Redesigning a minibinder against an ATP-cone domain protein

The surface this binder covers is a helical patch near the C-terminal end of an ATP-cone domain-containing protein from Candidatus Woesebacteria. Leucines and a valine make its middle greasy, and charged side chains lie around the edge. All structures and outcomes here are computed: each verdict rests on a predicted interface, and no affinity has been measured.

The target sequence: MGILRVKKKDGSEEDFDKGKITAGVIKSGASEEEAEKVVQEVEIWANTVEGGVVSTDEIAAKVVESLLGVNLKASTSFEEYRKTKTSESN

The starting minibinder, 88 residues long: SEREQAEAIELMEVKSHKTVHENGHTIHLFKTVLRGVKYRISYDIFKGRGILRAYDDKTGRQIIDKEGKSISALAALAEAAYILLKAQ

A model of the two together, with the target as the first chain:
Amino acid sequence: MGILRVKKKDGSEEDFDKGKITAGVIKSGASEEEAEKVVQEVEIWANTVEGGVVSTDEIAAKVVESLLGVNLKASTSFEEYRKTKTSESN
Amino acid sequence: SEREQAEAIELMEVKSHKTVHENGHTIHLFKTVLRGVKYRISYDIFKGRGILRAYDDKTGRQIIDKEGKSISALAALAEAAYILLKAQ
């Protein structure tokens, strides 16, 4: 059982939430099956990170990378959403 | 430009993506189709540098062989799409 934390851009932390990743991937145009593959890959990667804390930027980058072979249009859409959210949140 | 690269990658389909980790390298391997033409694309990241290569899958002719500071695999693929589209 991993105790994985996510560090957000404002410096706050929250528990790793697979559902947020799933929702974001589906919003980007991927199917539920494709989202499940991406979440599984991201979770495996996140659990290899020393210290148990990953940033939202690292997670987003990993999602984009994982989507390249799963659904390229979703990968580009996710990256564009990420850039838009950065502009709005910062 | 970034806009032209974004437009080019929208015309591309990725048929497969494999990542190989070996001897400190992270190598992204793509089989793609762009406007009906098949290309094999590799992006080899090592110690902050990246080498982008692309080949016509049918003929094996190398079309791209470009080195620079490493960028994301998505950005590298978008750049490849742009160069390949202009080469058609």
């Amino acid at each position: 059982m991993g105790i994985l934390r996510v560090k957000k851009k404002d410096g706050s932390e929250e528990d790793f939430d697979k559902g947020k990743i799933t929702a974001g991937v589906i919003k980007s145009g991927a199917s539920e099956e494709e989202a499940e593959k991406v979440v599984q890959e991201v979770e495996i990667w996140a659990n290899t990170v020393e210290g148990g804390v990953v940033s939202t930027d690292e997670i987003a980058a990993k999602v984009v990378e994982s989507l390249l072979g799963v659904n390229l249009k979703a990968s580009t859409s996710f990256e564009e959403y990420r850039k838009t959210k950065t502009s709005e949140s910062n | 430009s970034e806009r032209e690269q974004a437009e080019a990658i929208e015309l591309m389909e990725v048929k497969s993506h494999k990542t190989v980790h070996e001897n400190g390298h992270t190598i992204h391997l793509f089989k793609t189709v762009l406007r009906g033409v098949k290309y094999r694309i590799s992006y080899d990241i090592f110690k902050g540098r990246g080498i982008l290569r692309a080949y016509d899958d049918k003929t094996g002719r190398q079309i791209i062989d470009k080195e620079g500071k490493s960028i994301s695999a998505l950005a590298a693929l978008a750049e490849a799409a742009y160069i390949l589209l202009k080469a058609q």

In the starting model, the binder's Ile9, Met12 and Val14 gather at target Leu72, while its His17 and Phe30 rest against target Leu68. Binder Leu74 spans target Val64, Leu68, Thr76 and Glu79. At the margins, binder His28 meets target Glu65, and binder Glu2 forms a salt bridge with target Lys83. Substitutions are always in the binder, and each variant is compared with its parent, the best design so far.

Q: Is E2L/I9Y/M12L expected to enhance or reduce affinity?

A: It is expected to reduce it sharply. Leucine cannot keep Glu2's salt bridge to target Lys83. Tyrosine brings a bulky ring to the first helix, where Ile9 fits against target Leu72 and Thr76, and a branched leucine replaces the flexible Met12. The variant has no reliable bound pose, so its new contacts are unknown and any of these changes could be responsible.

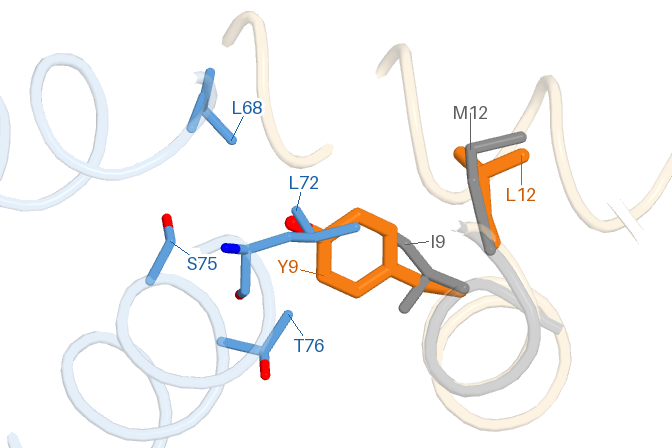
I9Y and M12L overlaid on the parent's pose near target Leu68, Leu72, Ser75 and Thr76, with old side chains gray, new ones orange and target residues blue. Here and below, any dashes link polar atoms that lie close in one sampled model; some don't hold up in repeat predictions, and the text doesn't count them.

Q: If I9Y/H17W were made, would predicted binding suffer?

A: Yes, badly. Both side chains grow, one beside target Leu72 and Thr76, the other on the first strand against target Leu68. The model no longer places the binder convincingly. Crowding is a plausible cause, though tyrosine has not been tested alone.

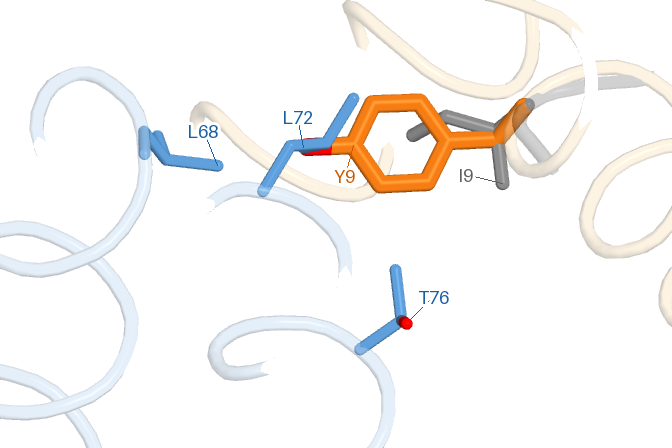
I9Y superimposed on the parent's pose, with target Leu68, Leu72 and Thr76.

Q: Is E2Q/M12L/L74W predicted to bind more tightly than the parent?

A: No, predicted binding is far weaker, and the docking becomes uncertain. Glutamine removes the charge that pairs with target Lys83, and Met12 again changes shape beside target Leu72. Leu74, on the second helix, reaches from target Val64 to Glu79, and a rigid indole may not fit that space.

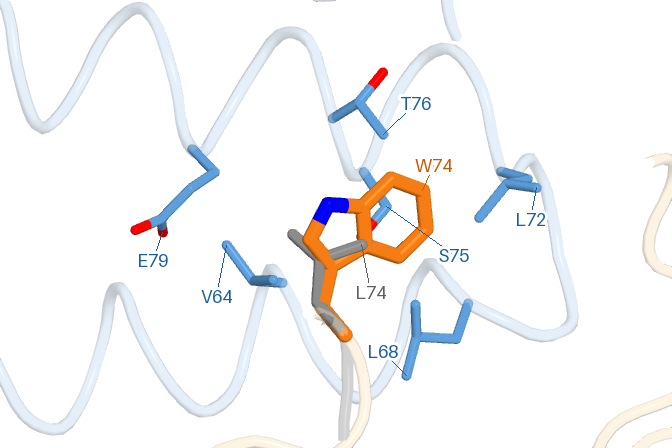
L74W placed on the parent's pose among target Val64, Leu68, Leu72, Ser75, Thr76 and Glu79.

Q: By your best estimate, does E2D/A73G strengthen, weaken or preserve binding?

A: It weakens it greatly, by the computed estimate. Aspartate keeps the charge but has less reach toward target Lys83. Ala73 only grazes target Leu68, yet glycine could loosen the helix that carries Leu74. With no dependable pose, the contacts leave so large a loss unexplained.

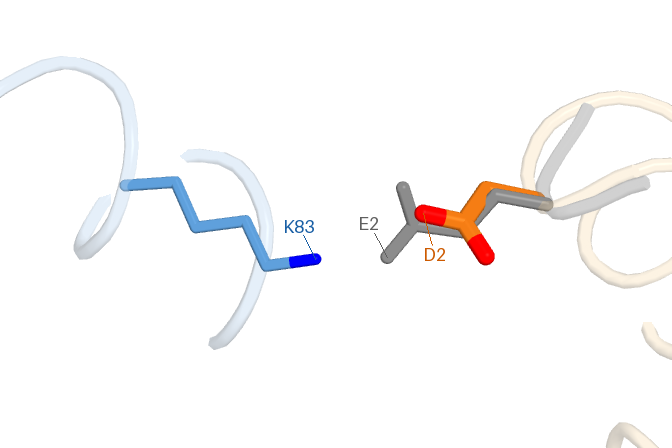
E2D overlaid on the parent's pose, with target Lys83.

Q: Does I9V/V14N/L77I make the modelled binder stickier?

A: No, it is predicted to be much less sticky, with no settled position on the target. All the replaced residues lie near target Leu72, although Leu77 only brushes it. Valine shortens Ile9, asparagine puts a polar amide in place of Val14, and isoleucine branches closer to the backbone. Together they may spoil the greasy cover over that leucine.

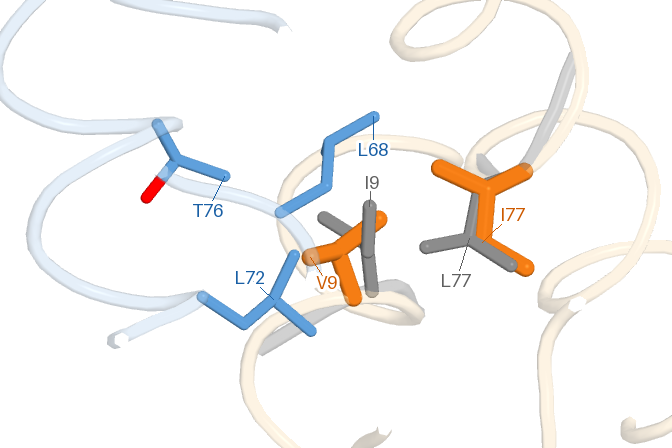
I9V and L77I set on the parent's pose beside target Leu68, Leu72 and Thr76.

Q: Would you label H17N/F30R a gain, a loss or neutral for binding?

A: A large predicted loss. In the parent, both rings lie against target Leu68. Asparagine is smaller than histidine, and arginine brings a charge that is costly to bury beside a leucine. That mismatch may be why no trustworthy complex emerges.

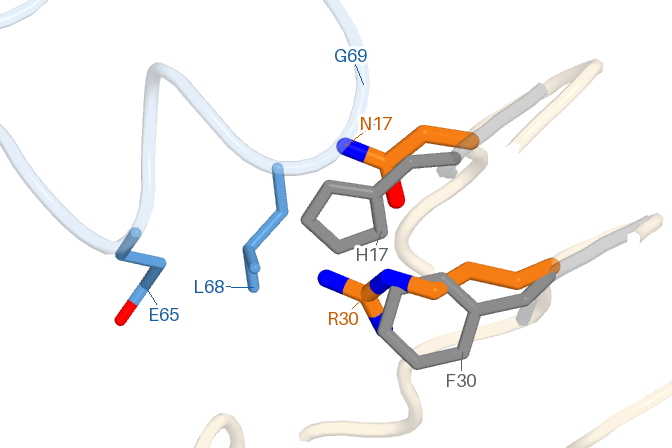
H17N and F30R superimposed on the parent's pose, with target Glu65, Leu68 and Gly69.

Q: Should we expect I9L/M12R/A73V to enhance or reduce affinity?

A: Expect a steep reduction, with the bound pose left unresolved. Arginine puts a charge where Met12 offers target Leu72 a nonpolar surface. Leucine reshapes the neighbouring Ile9 contact, and valine, a poorer helix former than alanine, adds bulk near target Leu68. The charge is a natural suspect, but it is not isolated.

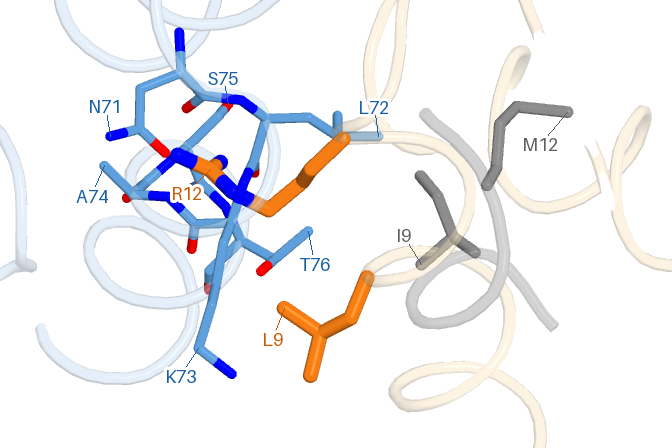
I9L and M12R overlaid on the parent's pose along target Asn71 through Thr76.

Q: Would F30W/A73G hurt binding in the model?

A: Yes, severely. Both positions face target Leu68. Tryptophan enlarges Phe30 on the second strand, while glycine strips away Ala73's methyl group. One might imagine the two compensating, but no credible pose results, perhaps because of the larger ring or a less stable helix.

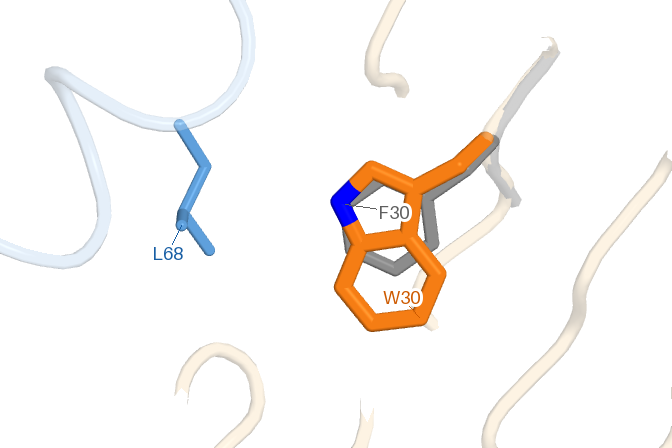
F30W placed on the parent's pose next to target Leu68.

Q: Does R3E/N23G/K38I bind more tightly than the parent, according to the prediction?

A: No, it is predicted to bind far more weakly, and its placement is unreliable. Arg3 in the first helix, Asn23 in a loop and Lys38 in the third strand make no lasting contact with the target, so contacts do not explain this. The variant is more negative, which might matter opposite a patch edged with glutamates, or its fold might be disturbed.

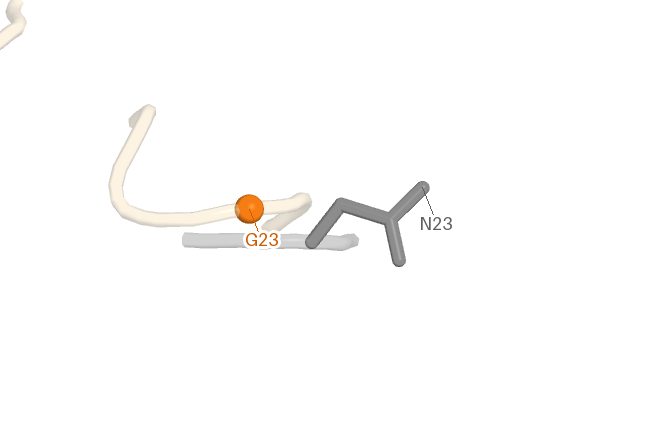
N23G in close-up, with no target residue near enough to draw.

Q: What is your estimate for V14P/L74F: stronger, weaker or preserved binding?

A: Much weaker, as computed. Proline removes a backbone hydrogen bond donor from the strand where Val14 meets target Leu72. Phenylalanine puts a flat ring into Leu74's seat by target Val64 and Leu68. Either could account for the lack of a believable complex.

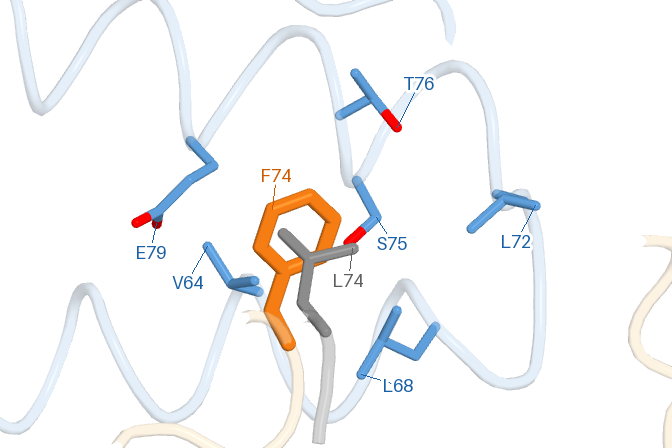
L74F with target Val64, Leu68, Leu72, Ser75, Thr76 and Glu79.

Q: Is M12V/F30M/L77V predicted to make the binder stickier?

A: No, it is predicted to be about equally sticky. Val12 still lies against target Leu72, but Met30 only skims target Leu68, and Val77 gives up Leu77's light contacts. Elsewhere, binder Val14 reaches target Leu68, binder Thr19 hydrogen bonds to target Glu65, and binder Leu74 adds target Ser75. These gains may offset the losses, suggesting some room for smaller nonpolar residues. The starting design remains the parent.

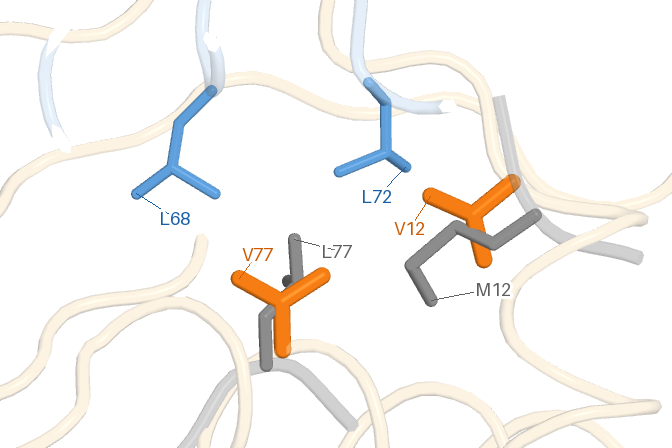
M12V and L77V beside target Leu68 and Leu72.

Q: Gain, loss or neutral: how would you label V14S/H17F?

A: A heavy loss in predicted binding, with no well-defined pose. Serine takes nonpolar surface away from target Leu72, while phenylalanine removes His17's hydrogen bonding ability beside target Leu68. Asparagine, proline and serine at position 14 have all accompanied losses, which hints that valine suits this strand, though each came with other changes.

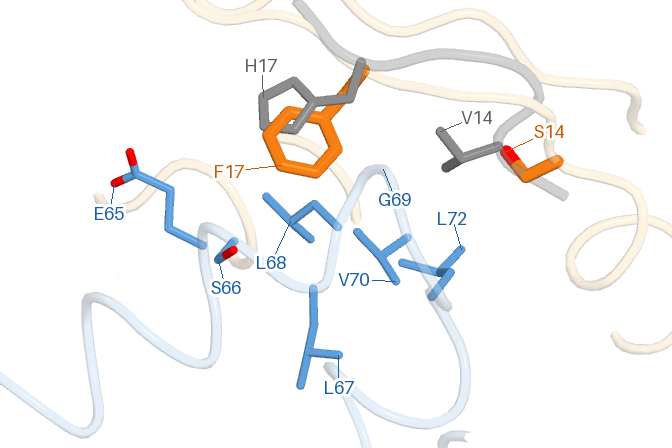
H17F and V14S overlaid on the parent's pose, with target Glu65 through Val70 and Leu72.

Q: Is I9T/A73V/L74F expected to raise or lower affinity?

A: It is expected to lower it greatly. Threonine is smaller and more polar than the Ile9 that covers target Leu72 and Thr76. Valine and phenylalanine add bulk at adjacent helix positions facing target Leu68. Too little packing in one place and too much in another could explain the doubtful docking.

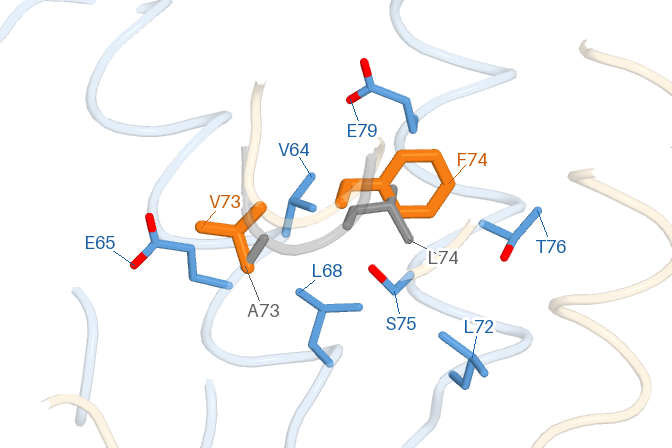
L74F and A73V with target Val64, Glu65, Leu68, Leu72, Ser75, Thr76 and Glu79.

Q: If A73V/L74A/L77D were made, would modelled binding suffer?

A: Yes, drastically, and again the binder finds no firm pose. Alanine removes most of Leu74's broad contact surface, aspartate sets a charge near target Leu68 and Leu72, and valine enlarges Ala73. Both larger and smaller replacements for Leu74 have accompanied losses, consistent with a close fit there.

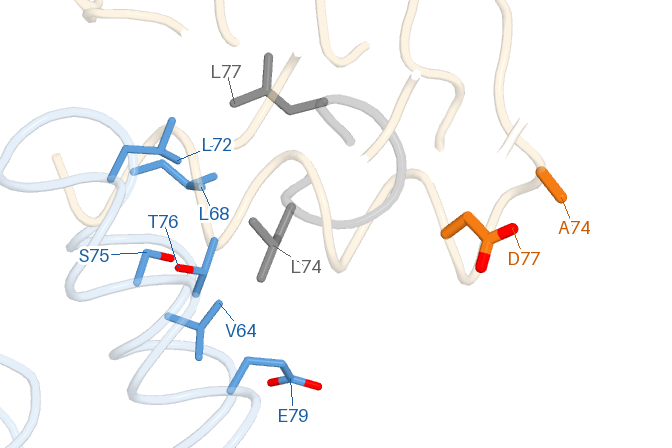
L74A and L77D superimposed on the parent's pose, with target Val64, Leu68, Leu72, Ser75, Thr76 and Glu79.

Q: Compared with the parent, is A6K/V37R predicted to bind more tightly?

A: Yes, predicted binding is tighter. Ala6, on the first helix, has no persistent target contact, whereas the longer, positive Lys6 forms a salt bridge with target Glu80. Position 37, on the third strand, stays out of contact as either valine or arginine. The bridge is the likeliest explanation, although Arg37 could help through overall charge. This variant becomes the parent.

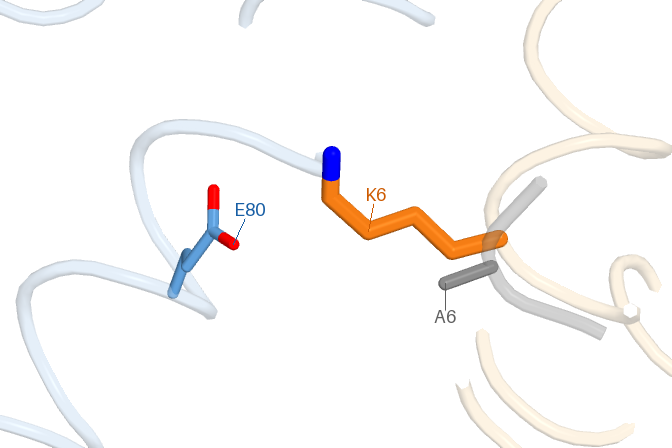
A6K with target Glu80.

Q: Would you estimate that E4K/F30L/A78K strengthens, weakens or preserves binding?

A: It strengthens it, by the computed estimate. Ala78 has no regular partner on the target, but Lys78 extends from the second helix to form a salt bridge with target Glu79. Leu30 loses Phe30's contact with target Leu68, while binder Leu77 settles against target Leu72. Position 4 reverses its charge and stays clear of the interface. Charge pairing probably helps, though the credit cannot be divided. These substitutions are kept too.

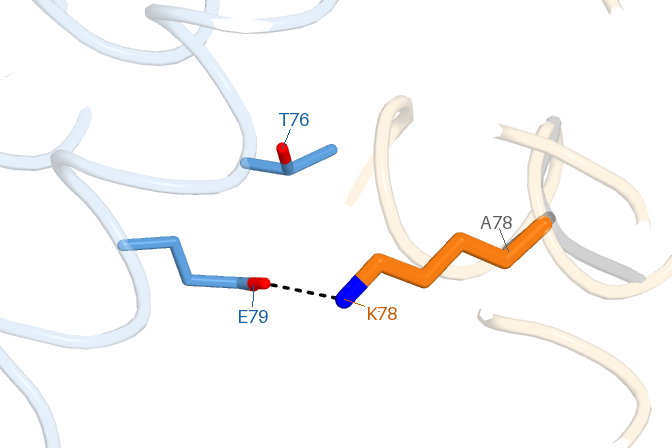
A78K with target Thr76 and Glu79.

That variant is the best overall. It carries E4K/A6K/F30L/V37R/A78K, has a confidently modelled interface, and is predicted to bind far better than the starting design.

The final sequence: SERKQKEAIELMEVKSHKTVHENGHTIHLLKTVLRGRKYRISYDIFKGRGILRAYDDKTGRQIIDKEGKSISALAALKEAAYILLKAQ

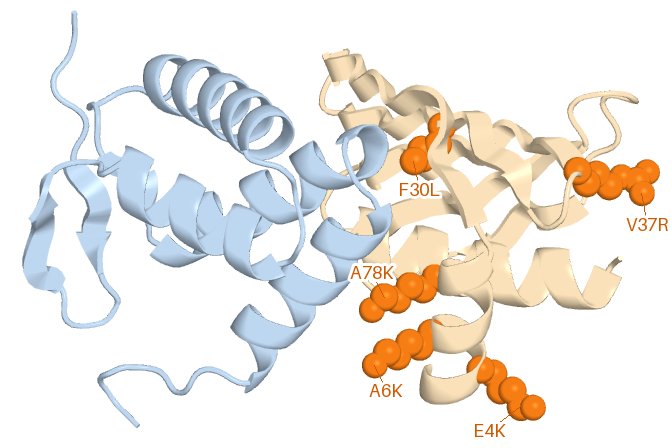
The whole final complex, with the target pale blue, the binder pale orange and side chains that differ from the start as orange spheres.

What does this target want from a binder? The predictions favor a close-fitting nonpolar cover for its Leu68 and Leu72. Binder Ile9, Met12, Val14 and Leu77 surround target Leu72, while Val14, His17 and Leu74 cover target Leu68, with Leu74 also reaching target Val64, Thr76 and Glu79. Binder His17 and His28 lie against target Glu65. Valine appears tolerable at positions 12 and 77, and position 30 need not be aromatic.

At the rim, the predictions favor long, positive side chains: binder Lys6 for target Glu80 and binder Lys78 for target Glu79. The original bridge from binder Glu2 to target Lys83 is not among the final contacts. They disfavor variants that bring larger rings, polar groups or charges into the greasy middle, shrink Leu74, or put proline or glycine into the contacting strand or helix. Because every variant combines substitutions, these preferences are inferences from the pattern as a whole.